The target is VraC, a protein from Staphylococcus, with this sequence: MQPYLNDGEETLQVSFSLDEVAQYYSLLKQPTSKTVPPMLCACVWPKFKMFQAFAKETLLLTETVINNFHDIYVENQYTAKLTKIKQRKIKQFIQYTYNLEINKNSIKCINITQIFLERVN

The binder is a nanobody, starting from this sequence: DVQLVESGGGLVQAGGSLRLSCAASGFPFIRYLMYWGRQAPGKGREWVSGIAPQPGYTAYAKSVKGRFTISRDNAKNTLYLQMNNLKPEDTALYYCARFHNVGSGGTYWGQGTQVTVSS

In silico complex, binder last:
């Protein structure tokens, strides 16, 4: 069984360093903040085993929905959960829906939902 | 070794378009946040646009939003910047860069490609 083909969800513990976030704000020429921007939250994907499937596939991103519920702060521990929500065949295509949720103590902080399309012969 | 090689720069009239490319090697490209920066003569480096790992989340500096489009081709390990409606103030040396990921070391920069927009 190949790990990158597993359905379901993966959960990881993550934190964001002040240095990483400060470097990002410095690039944007903005004041340093203790809050983590959504761009860096999206950078959590490579930590998941499911991400290897994306590295081996040619996928067309068709939709991204971002929901911000609470600020994420540097130097705090969060739970990141990547879920393969669904997969549907539509003739020559497979549609994939994934959700990345970052939460603390089961309280949602950010949701990033992405929908992909892959042509299959 | 990490290498980032930019290309596609040149001289263009105001209102014109250019497409920059950045060929990446020596690291797992798909895992990194990539961005374009630029440096005009006598000025500091300015962040232009960034794109997260697959799947791509993009962001733009206010000065280029709506005119520039960042993209990546992970199969070819290549980062792109489509620049439309170019203005003289877009004249700069454009750099491709890999943003440091936790535990991966520092930020890496390419040599740059010159873009000159004539009025």
């Amino acid at each position: 069984m190949q790990p990158y083909l597993n359905d379901g969800e993966e959960t990881l513990q993550v934190s964001f360093s002040l240095d990483e976030v400060a470097q990002y704000y410095s690039l944007l020429k903005q004041p340093t903040s203790k809050t983590v921007p959504p761009m860096l939250c999206a950078c959590v994907w490579p930590k998941f085993k499911m991400f290897q499937a994306f590295a081996k596939e040619t996928l067309l991103l068709t939709e991204t929905v971002i929901n911000n519920f609470h600020d994420i702060y540097v130097e705090n521990q969060y739970t990141a959960k990547l879920t393969k929500i669904k997969q549907r065949k539509i003739k020559q295509f497979i549609q994939y829906t994934y959700n990345l949720e970052i939460n603390k103590n089961s309280i949602k902080c950010i949701n990033i939902t992405q929908i992909f399309l892959e042509r299959v012969n | 070794d990490v290498q980032l090689v930019e290309s596609g720069g040149g001289l263009v009239q105001a209102g014109g378009s250019l497409r920059l490319s950045c060929a990446a090697s020596g690291f797992p490209f798909i895992r990194y946040l990539m961005y374009w920066g630029r440096q005009a003569p006598g000025k500091g480096r300015e962040w232009v646009s960034g794109i997260a790992p697959q799947p791509g989340y993009t962001a733009y500096a206010k000065s280029v939003k709506g005119r520039f489009t960042i993209s990546r081709d992970n199969a070819k390990n290549t980062l792109y910047l489509q620049m439309n409606n170019l203005k003289p103030e877009d004249t700069a040396l454009y750099y491709c860069a890999r943003f440091h990921n936790v535990g991966s070391g520092g930020t890496y920069w390419g040599q740059g490609t010159q873009v000159t927009v004539s009025s």

The site is a mostly helical, largely hydrophobic surface of VraC. The nanobody's first binding loop, CDR1, lies across it, reaching target residues Phe51, Pro46, Cys43, Met39 and Leu27. CDR2 covers the area around the target's Ala42 and extends to a neighboring strand, while CDR3 meets the helix carrying Glu20, Gln23 and Tyr24. The framework joins in too, with Trp47 against the target's Leu27 and Leu28, and Arg45 making a backbone hydrogen bond to its Lys29.

All structures and outcomes here come from computer predictions, not from laboratory measurements. Each design is built on, and compared with, the best one so far, called the template.

The first design puts alanine in place of Tyr35 in CDR1, and predicted binding is reduced. The tyrosine rests against the target's Leu27, whereas the variant has no reliably modelled position on VraC. A methyl group is probably too short to cover that leucine.

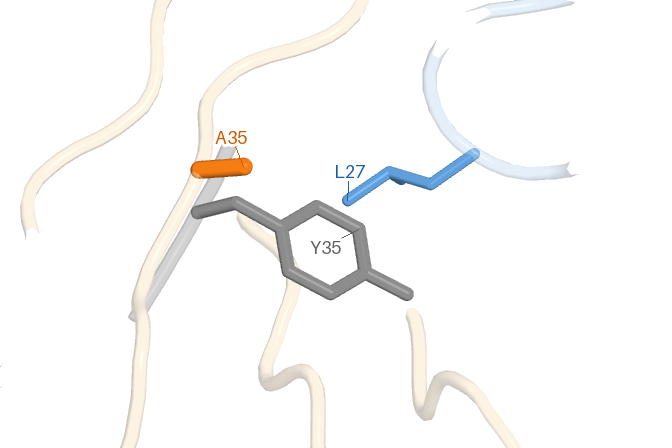
Alanine in place of Tyr35 beside target Leu27, with the old side chain in gray, the new one in orange and the target in blue. Here and below, any dashes link polar atoms that lie close in one sampled model; the text goes by what most predictions agree on, which may be fewer bonds.

Phenylalanine in place of Leu33, also in CDR1, brings a large predicted loss. The leucine sits against the target's Met39 and Cys43, and with the ring there, no convincing complex forms. Both side chains are hydrophobic, so size or shape is the likely problem.

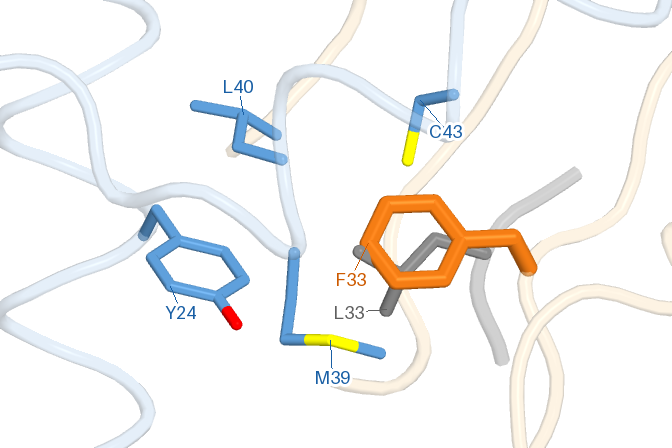
Phenylalanine in place of Leu33, among target Tyr24, Met39, Leu40 and Cys43.

With alanine in place of Arg31 in CDR1, predicted affinity falls. Arginine lies against the target's Pro46, and the variant's placement is uncertain. Arginine has a long hydrocarbon stem below its charged tip, which may give the proline cover that alanine cannot.

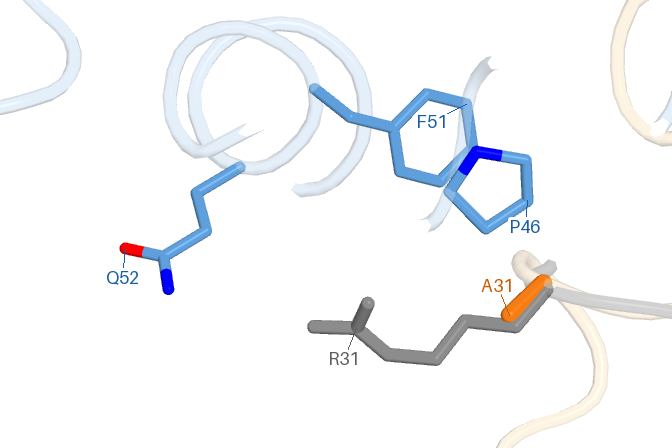
Alanine in place of Arg31, overlaid on the template's pose near target Pro46, Phe51 and Gln52.

The next design combines phenylalanine in place of Tyr35, glutamine in place of Pro53 in CDR2 and leucine in place of Phe99 in CDR3. Predicted binding is sharply reduced, leaving no dependable model of the complex. In the template, Pro53 meets the target's Cys43 and Pro46, while Phe99 nestles among its Glu20, Gln23, Tyr24, Leu27 and Leu40. Losing that ring or making position 53 polar could each be costly, but the effects cannot be separated.

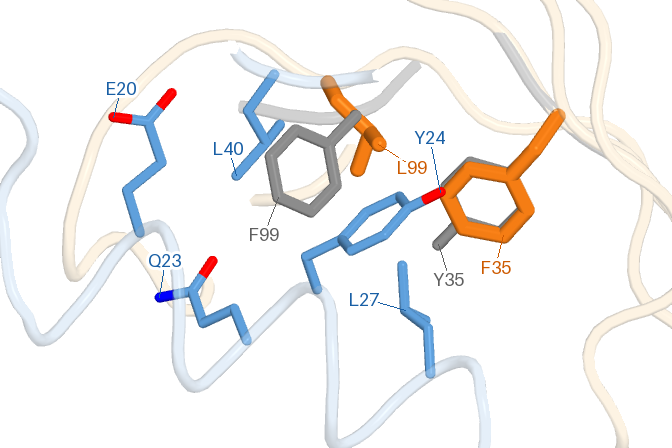
Leucine in place of Phe99 and phenylalanine in place of Tyr35, overlaid on the template's pose near target Gln23, Tyr24 and Leu27.

Tyrosine in place of Arg31, leucine in place of Pro55 in CDR2 and methionine in place of Phe99 together give a large predicted loss. The template's Pro55 only grazes the target's Gln114 and Phe116, and the variant finds no clear seat. Flexible methionine may be a poor stand-in for the flat ring of Phe99, though any of the three substitutions could contribute.

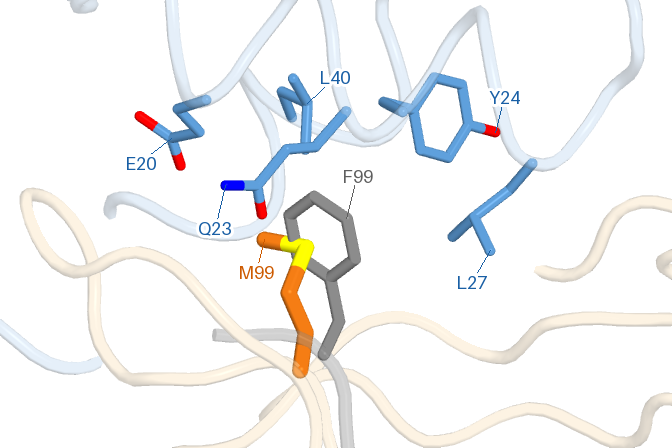
Methionine in place of Phe99, overlaid on the template's pose near target Glu20, Gln23, Tyr24, Leu27 and Leu40.

On its own, tyrosine in place of Arg31 improves predicted binding. It keeps the contact with the target's Pro46 and adds Phe51, although the binder's Phe99 loses touch with target Leu40. An aromatic face suits both proline and phenylalanine rings, which plausibly explains the gain and suggests that the previous loss came from position 55 or 99. This design becomes the template.

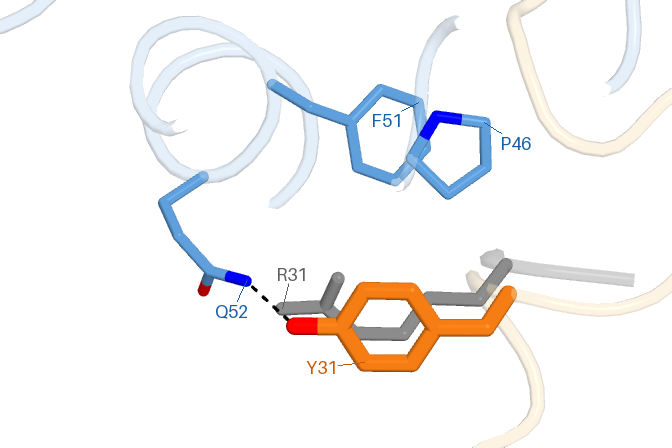
Tyrosine in place of Arg31, beside target Pro46, Phe51 and Gln52.

Leucine in place of Ala52 in CDR2 makes predicted affinity fall steeply. The alanine sits just within reach of the target's Met39, Ala42 and Cys43, and the leucine variant cannot be placed with confidence. Light contact need not mean spare room: the gap is probably too tight for leucine.

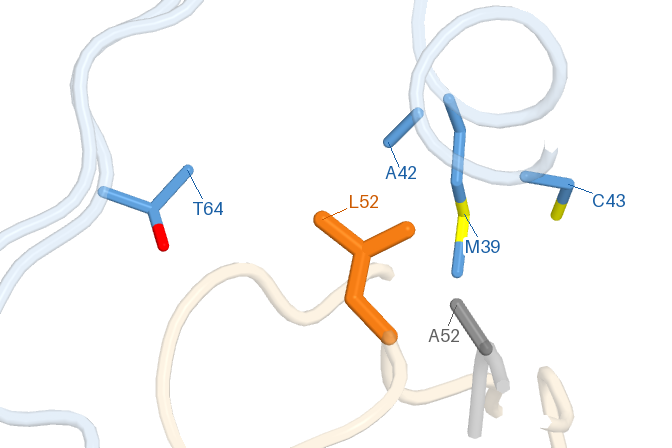
Leucine in place of Ala52, near target Met39, Ala42, Cys43 and Thr64.

Aspartate in place of Leu33 causes a large predicted loss. In this template the leucine touches the target's Tyr24, Met39 and Cys43, and with aspartate the binding mode becomes unclear. Burying a charge among these uncharged side chains would strip away its water with little in return.

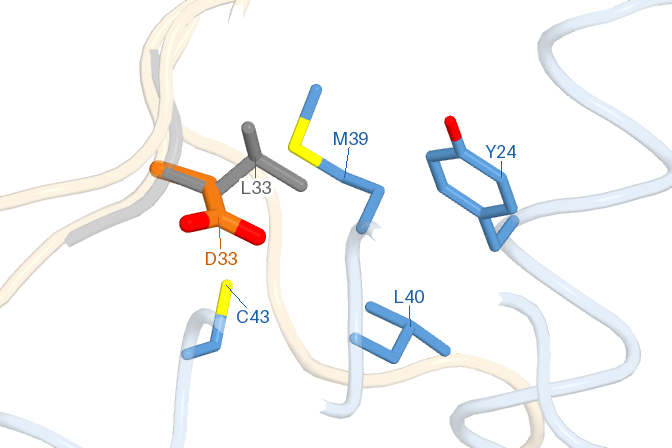
Aspartate in place of Leu33, overlaid on the template's pose near target Tyr24, Met39 and Cys43.

Within CDR1, valine in place of Ile30, phenylalanine in place of Tyr31 and valine in place of Tyr35 greatly reduce predicted binding. Ile30 had met the target's Phe51 and Ala55, Tyr31 its Pro46 and Phe51, and Tyr35 its Leu27. No trustworthy complex remains. Each substitution trims a contacting side chain, so the loop may fit more loosely overall.

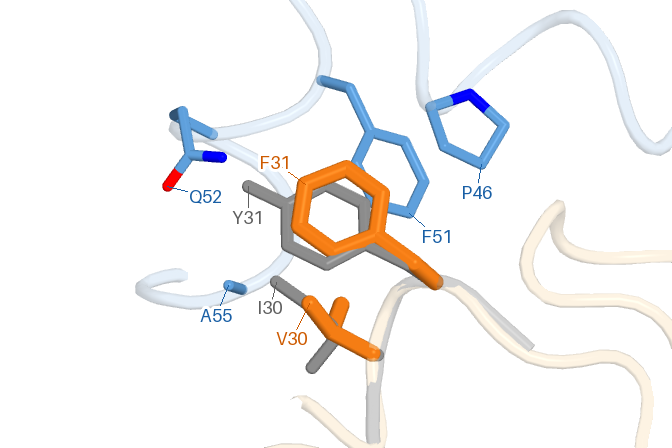
Phenylalanine in place of Tyr31 and valine in place of Ile30, overlaid on the template's pose near target Pro46, Phe51 and Ala55.

With glycine in place of Tyr57 in CDR2, predicted affinity drops sharply. The tyrosine spans the target's Pro38, Met39, Ala42 and Ile66, and without it the nanobody has no settled position. Glycine removes that hydrophobic cover and may also make the loop floppier.

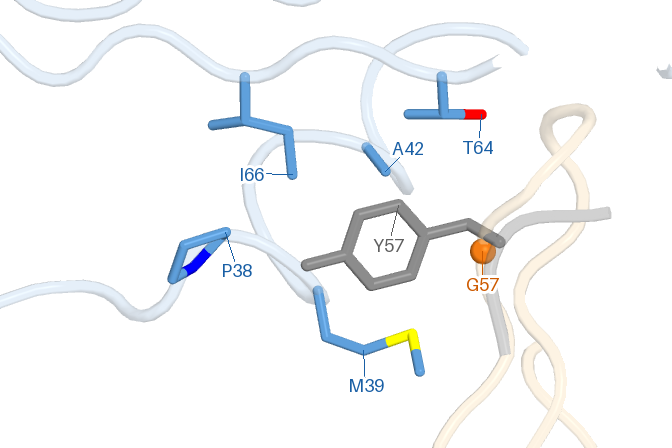
Glycine in place of Tyr57, overlaid on the template's pose near target Pro38, Met39, Ala42 and Ile66.

Valine in place of Tyr31 yields a large predicted loss. The modelled complex is too uncertain to show new contacts, but a short, branched side chain probably cannot bridge the target's Pro46 and Phe51 as the ring does.

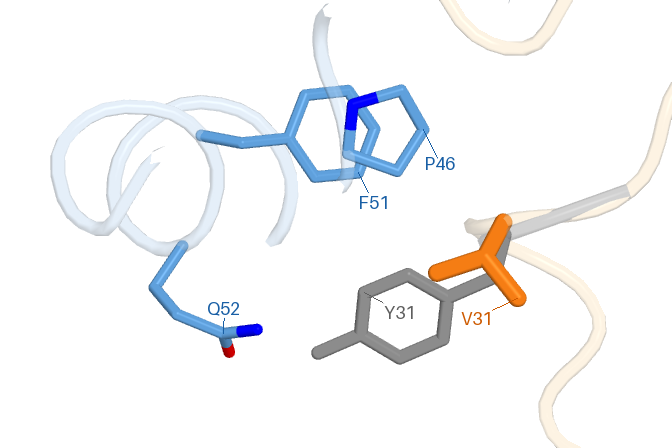
Valine in place of Tyr31, overlaid on the template's pose near target Pro46 and Phe51.

Leucine in place of Tyr31 also reduces predicted binding severely, again without a clear arrangement on the target. Hydrophobicity alone seems insufficient beside VraC's Pro46. Tyrosine and arginine both offer a longer reach and a flat group, which may be what this spot prefers.

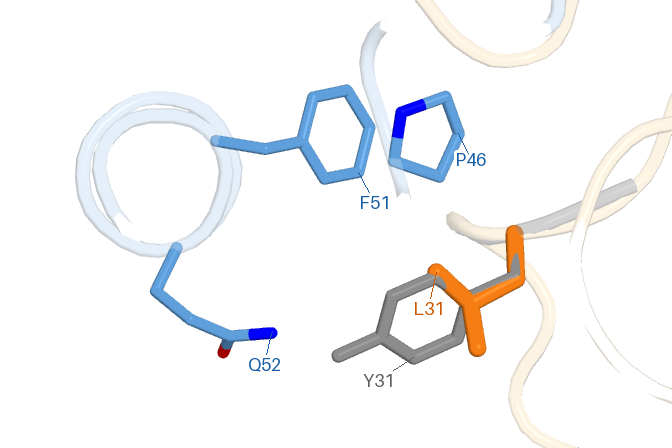
Leucine in place of Tyr31, overlaid on the template's pose near target Pro46 and Phe51.

Another design combines arginine in place of Tyr31, proline in place of Gln54 in CDR2 and leucine in place of Tyr57, for a large predicted gain. The restored Arg31 gives up the target's Phe51 but lies against Pro46 and hydrogen bonds to its backbone. Position 54 shifts from the target's Trp45 to Phe51. Leu57 keeps target Met39 and Ala42, trading Pro38 and Ile66 for Thr64.

The binder's unchanged Pro55 now settles against the target's Trp45, Gln114 and Phe116. A run of prolines from 53 to 55 may stiffen CDR2 in a shape that fits this surface, though no single substitution can take the credit. All three carry forward in the new template.

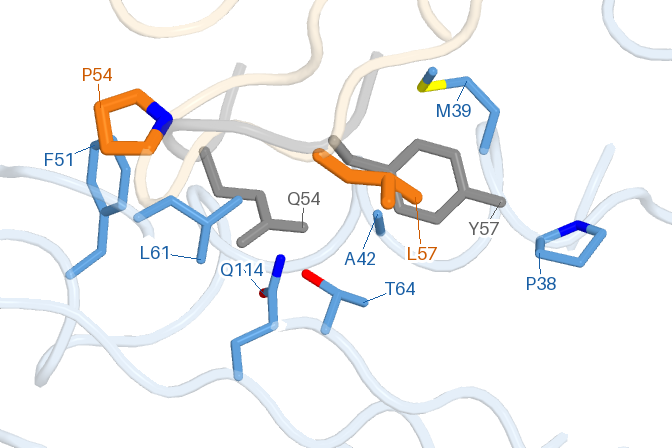
Leucine in place of Tyr57 and proline in place of Gln54, near target Met39, Ala42, Phe51 and Thr64.

Proline in place of His100 in CDR3 raises predicted affinity. Histidine only brushes the target's Asp19, Glu20 and Gln23, and proline stays just as lightly against the latter two, so direct contacts explain little. The neighboring binder residue Asn101, however, now reaches target Cys43, suggesting that proline helps by shaping the loop. The template takes on this substitution.

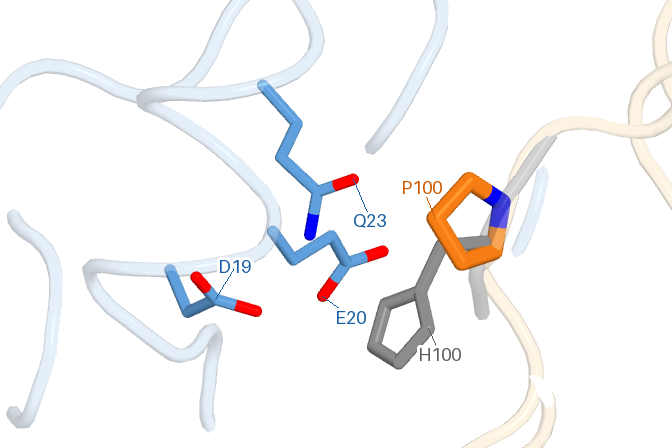
Proline in place of His100, near target Asp19, Glu20 and Gln23.

Phenylalanine in place of both Arg31 and Leu33, with glycine in place of Asn101, produces a large predicted loss. Phe31 touches the target's Pro46 and adds Phe51, while Phe33 keeps Met39 and Cys43 but loses Tyr24. Gly101 exchanges contact with target Cys43 for a backbone hydrogen bond to Gln23. Phe33 is a reasonable suspect, since it was damaging alone in the starting design.

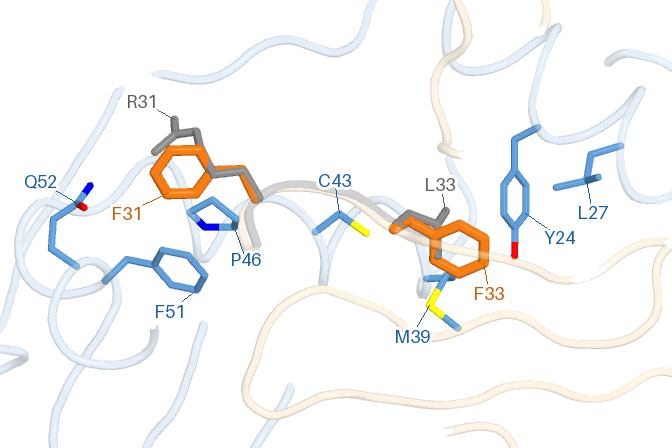
Phenylalanine in place of both Leu33 and Arg31, near target Tyr24, Met39, Cys43, Pro46 and Phe51.

In CDR2, phenylalanine in place of Pro53, isoleucine in place of Pro55 and leucine in place of Thr58 leave predicted binding much reduced. Pro53 had fitted against the target's Cys43 and Pro46, and Pro55 against its Trp45, Gln114 and Phe116, while Thr58 skimmed Met39. The variant has no well-defined docking position, perhaps because it adds bulk while relaxing the loop.

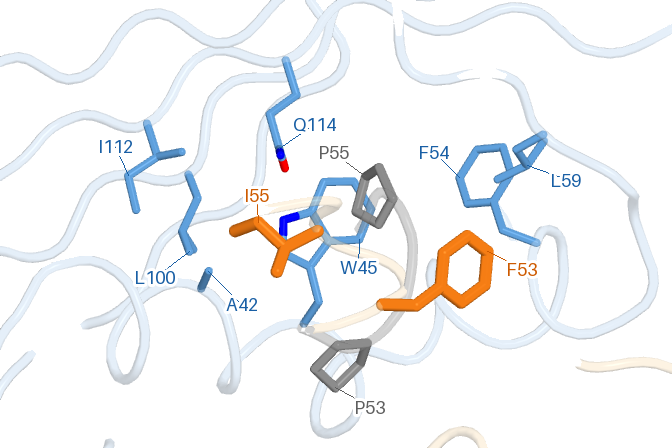
Isoleucine in place of Pro55 and phenylalanine in place of Pro53, overlaid on the template's pose near target Ala42, Trp45 and Gln114.

With methionine in place of Pro55, isoleucine in place of Ala59 in CDR2 and tyrosine in place of Asn101, predicted affinity falls. Met55 leaves the target's Trp45, touches Leu61 and Phe116, and makes a backbone hydrogen bond to Gln114. Ile59 reaches target Tyr24, Leu28 and Met39, where alanine hardly met Met39, and Tyr101 stays on Cys43.

Nearby, the binder's Ala52 gains target Met39, Pro54 gains Trp45, and Leu57 swaps Ala42 for Pro38. These plentiful contacts do not explain the loss, though giving up proline's rigidity might.

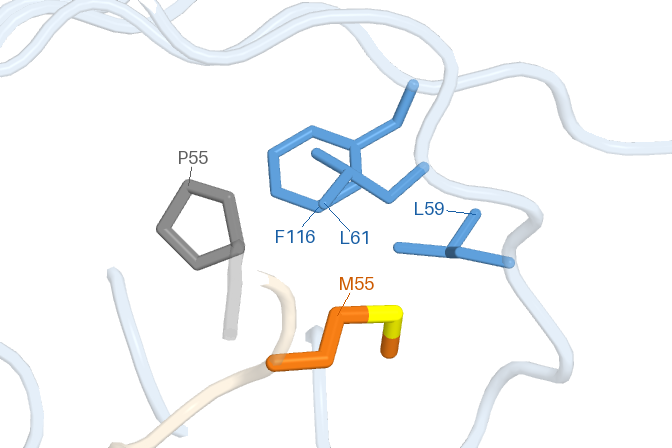
Methionine in place of Pro55, with the template overlaid on the new pose near target Leu59, Leu61 and Phe116.

Histidine in place of Leu57 leads to a large predicted loss. It keeps the target's Met39 and Ala42 but loses Thr64 and Ile66 on the strand, and the binder's Asn101 slips off target Cys43. This mostly nonpolar patch accommodates leucine or tyrosine, so histidine's compact, polar ring is probably a poor match.

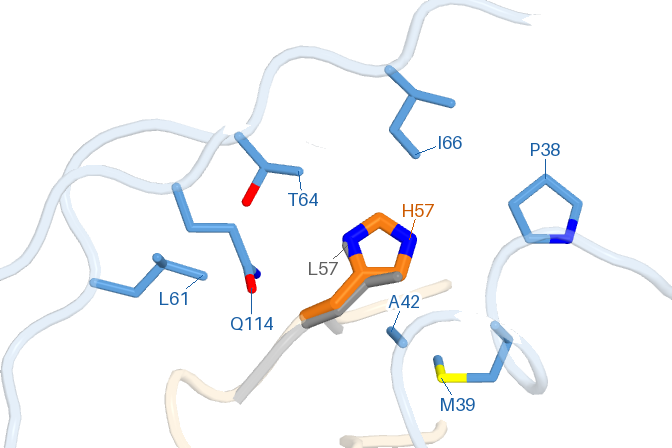
Histidine in place of Leu57, near target Met39, Ala42, Thr64 and Ile66.

Serine in place of Pro54 strongly reduces predicted binding. Serine leaves the target's Phe51, lies against Trp45 and hydrogen bonds to both Trp45 and Gln114. Meanwhile, the binder's Pro55 loses those same partners, and Leu57 loses target Thr64. The new hydrogen bonds apparently do not repay the lost packing, which supports a role for Pro54 in positioning the loop.

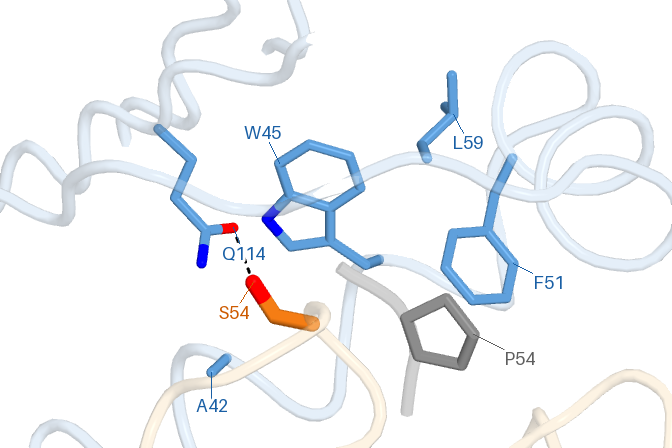
Serine in place of Pro54, near target Trp45, Phe51 and Gln114.

The best design overall has proline in place of Gln54, leucine in place of Tyr57 and proline in place of His100, with position 31 back at its original arginine. Its complex is confidently modelled, and its predicted binding is greatly improved over the start.

Its sequence is: DVQLVESGGGLVQAGGSLRLSCAASGFPFIRYLMYWGRQAPGKGREWVSGIAPPPGLTAYAKSVKGRFTISRDNAKNTLYLQMNNLKPEDTALYYCARFPNVGSGGTYWGQGTQVTVSS

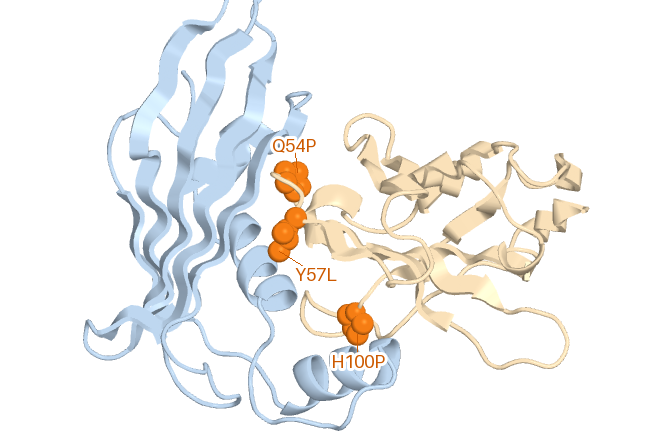
The final complex, with VraC in pale blue, the nanobody in pale orange and the side chains that differ from the start as orange spheres.

Against VraC, the predictions favor closely fitted hydrophobic side chains on loops that hold their shape. In CDR1, that means leucine at 33 against the target's Tyr24, Met39 and Cys43, and tyrosine at 35 over its Leu27. Position 31 does best with a long side chain bearing a flat group, tyrosine or arginine, beside target Pro46. The binder's Ile30, Trp47 and Phe99 supply further nonpolar contact, though none is tested alone.

In CDR2, the favored arrangement is a small alanine at 52, prolines from 53 to 55 facing the region around the target's Trp45, Pro46 and Phe51, and leucine at 57 bridging target Met39 and Ala42 to the strand. In CDR3, proline is preferred at 100, probably for loop shape. The predictions argue against extra bulk at binder positions 33 and 52, a negative charge at 33, alanine at 35, small or branched aliphatic residues at 31, glycine or histidine at 57, and trading Pro54 for serine, even when that adds hydrogen bonds.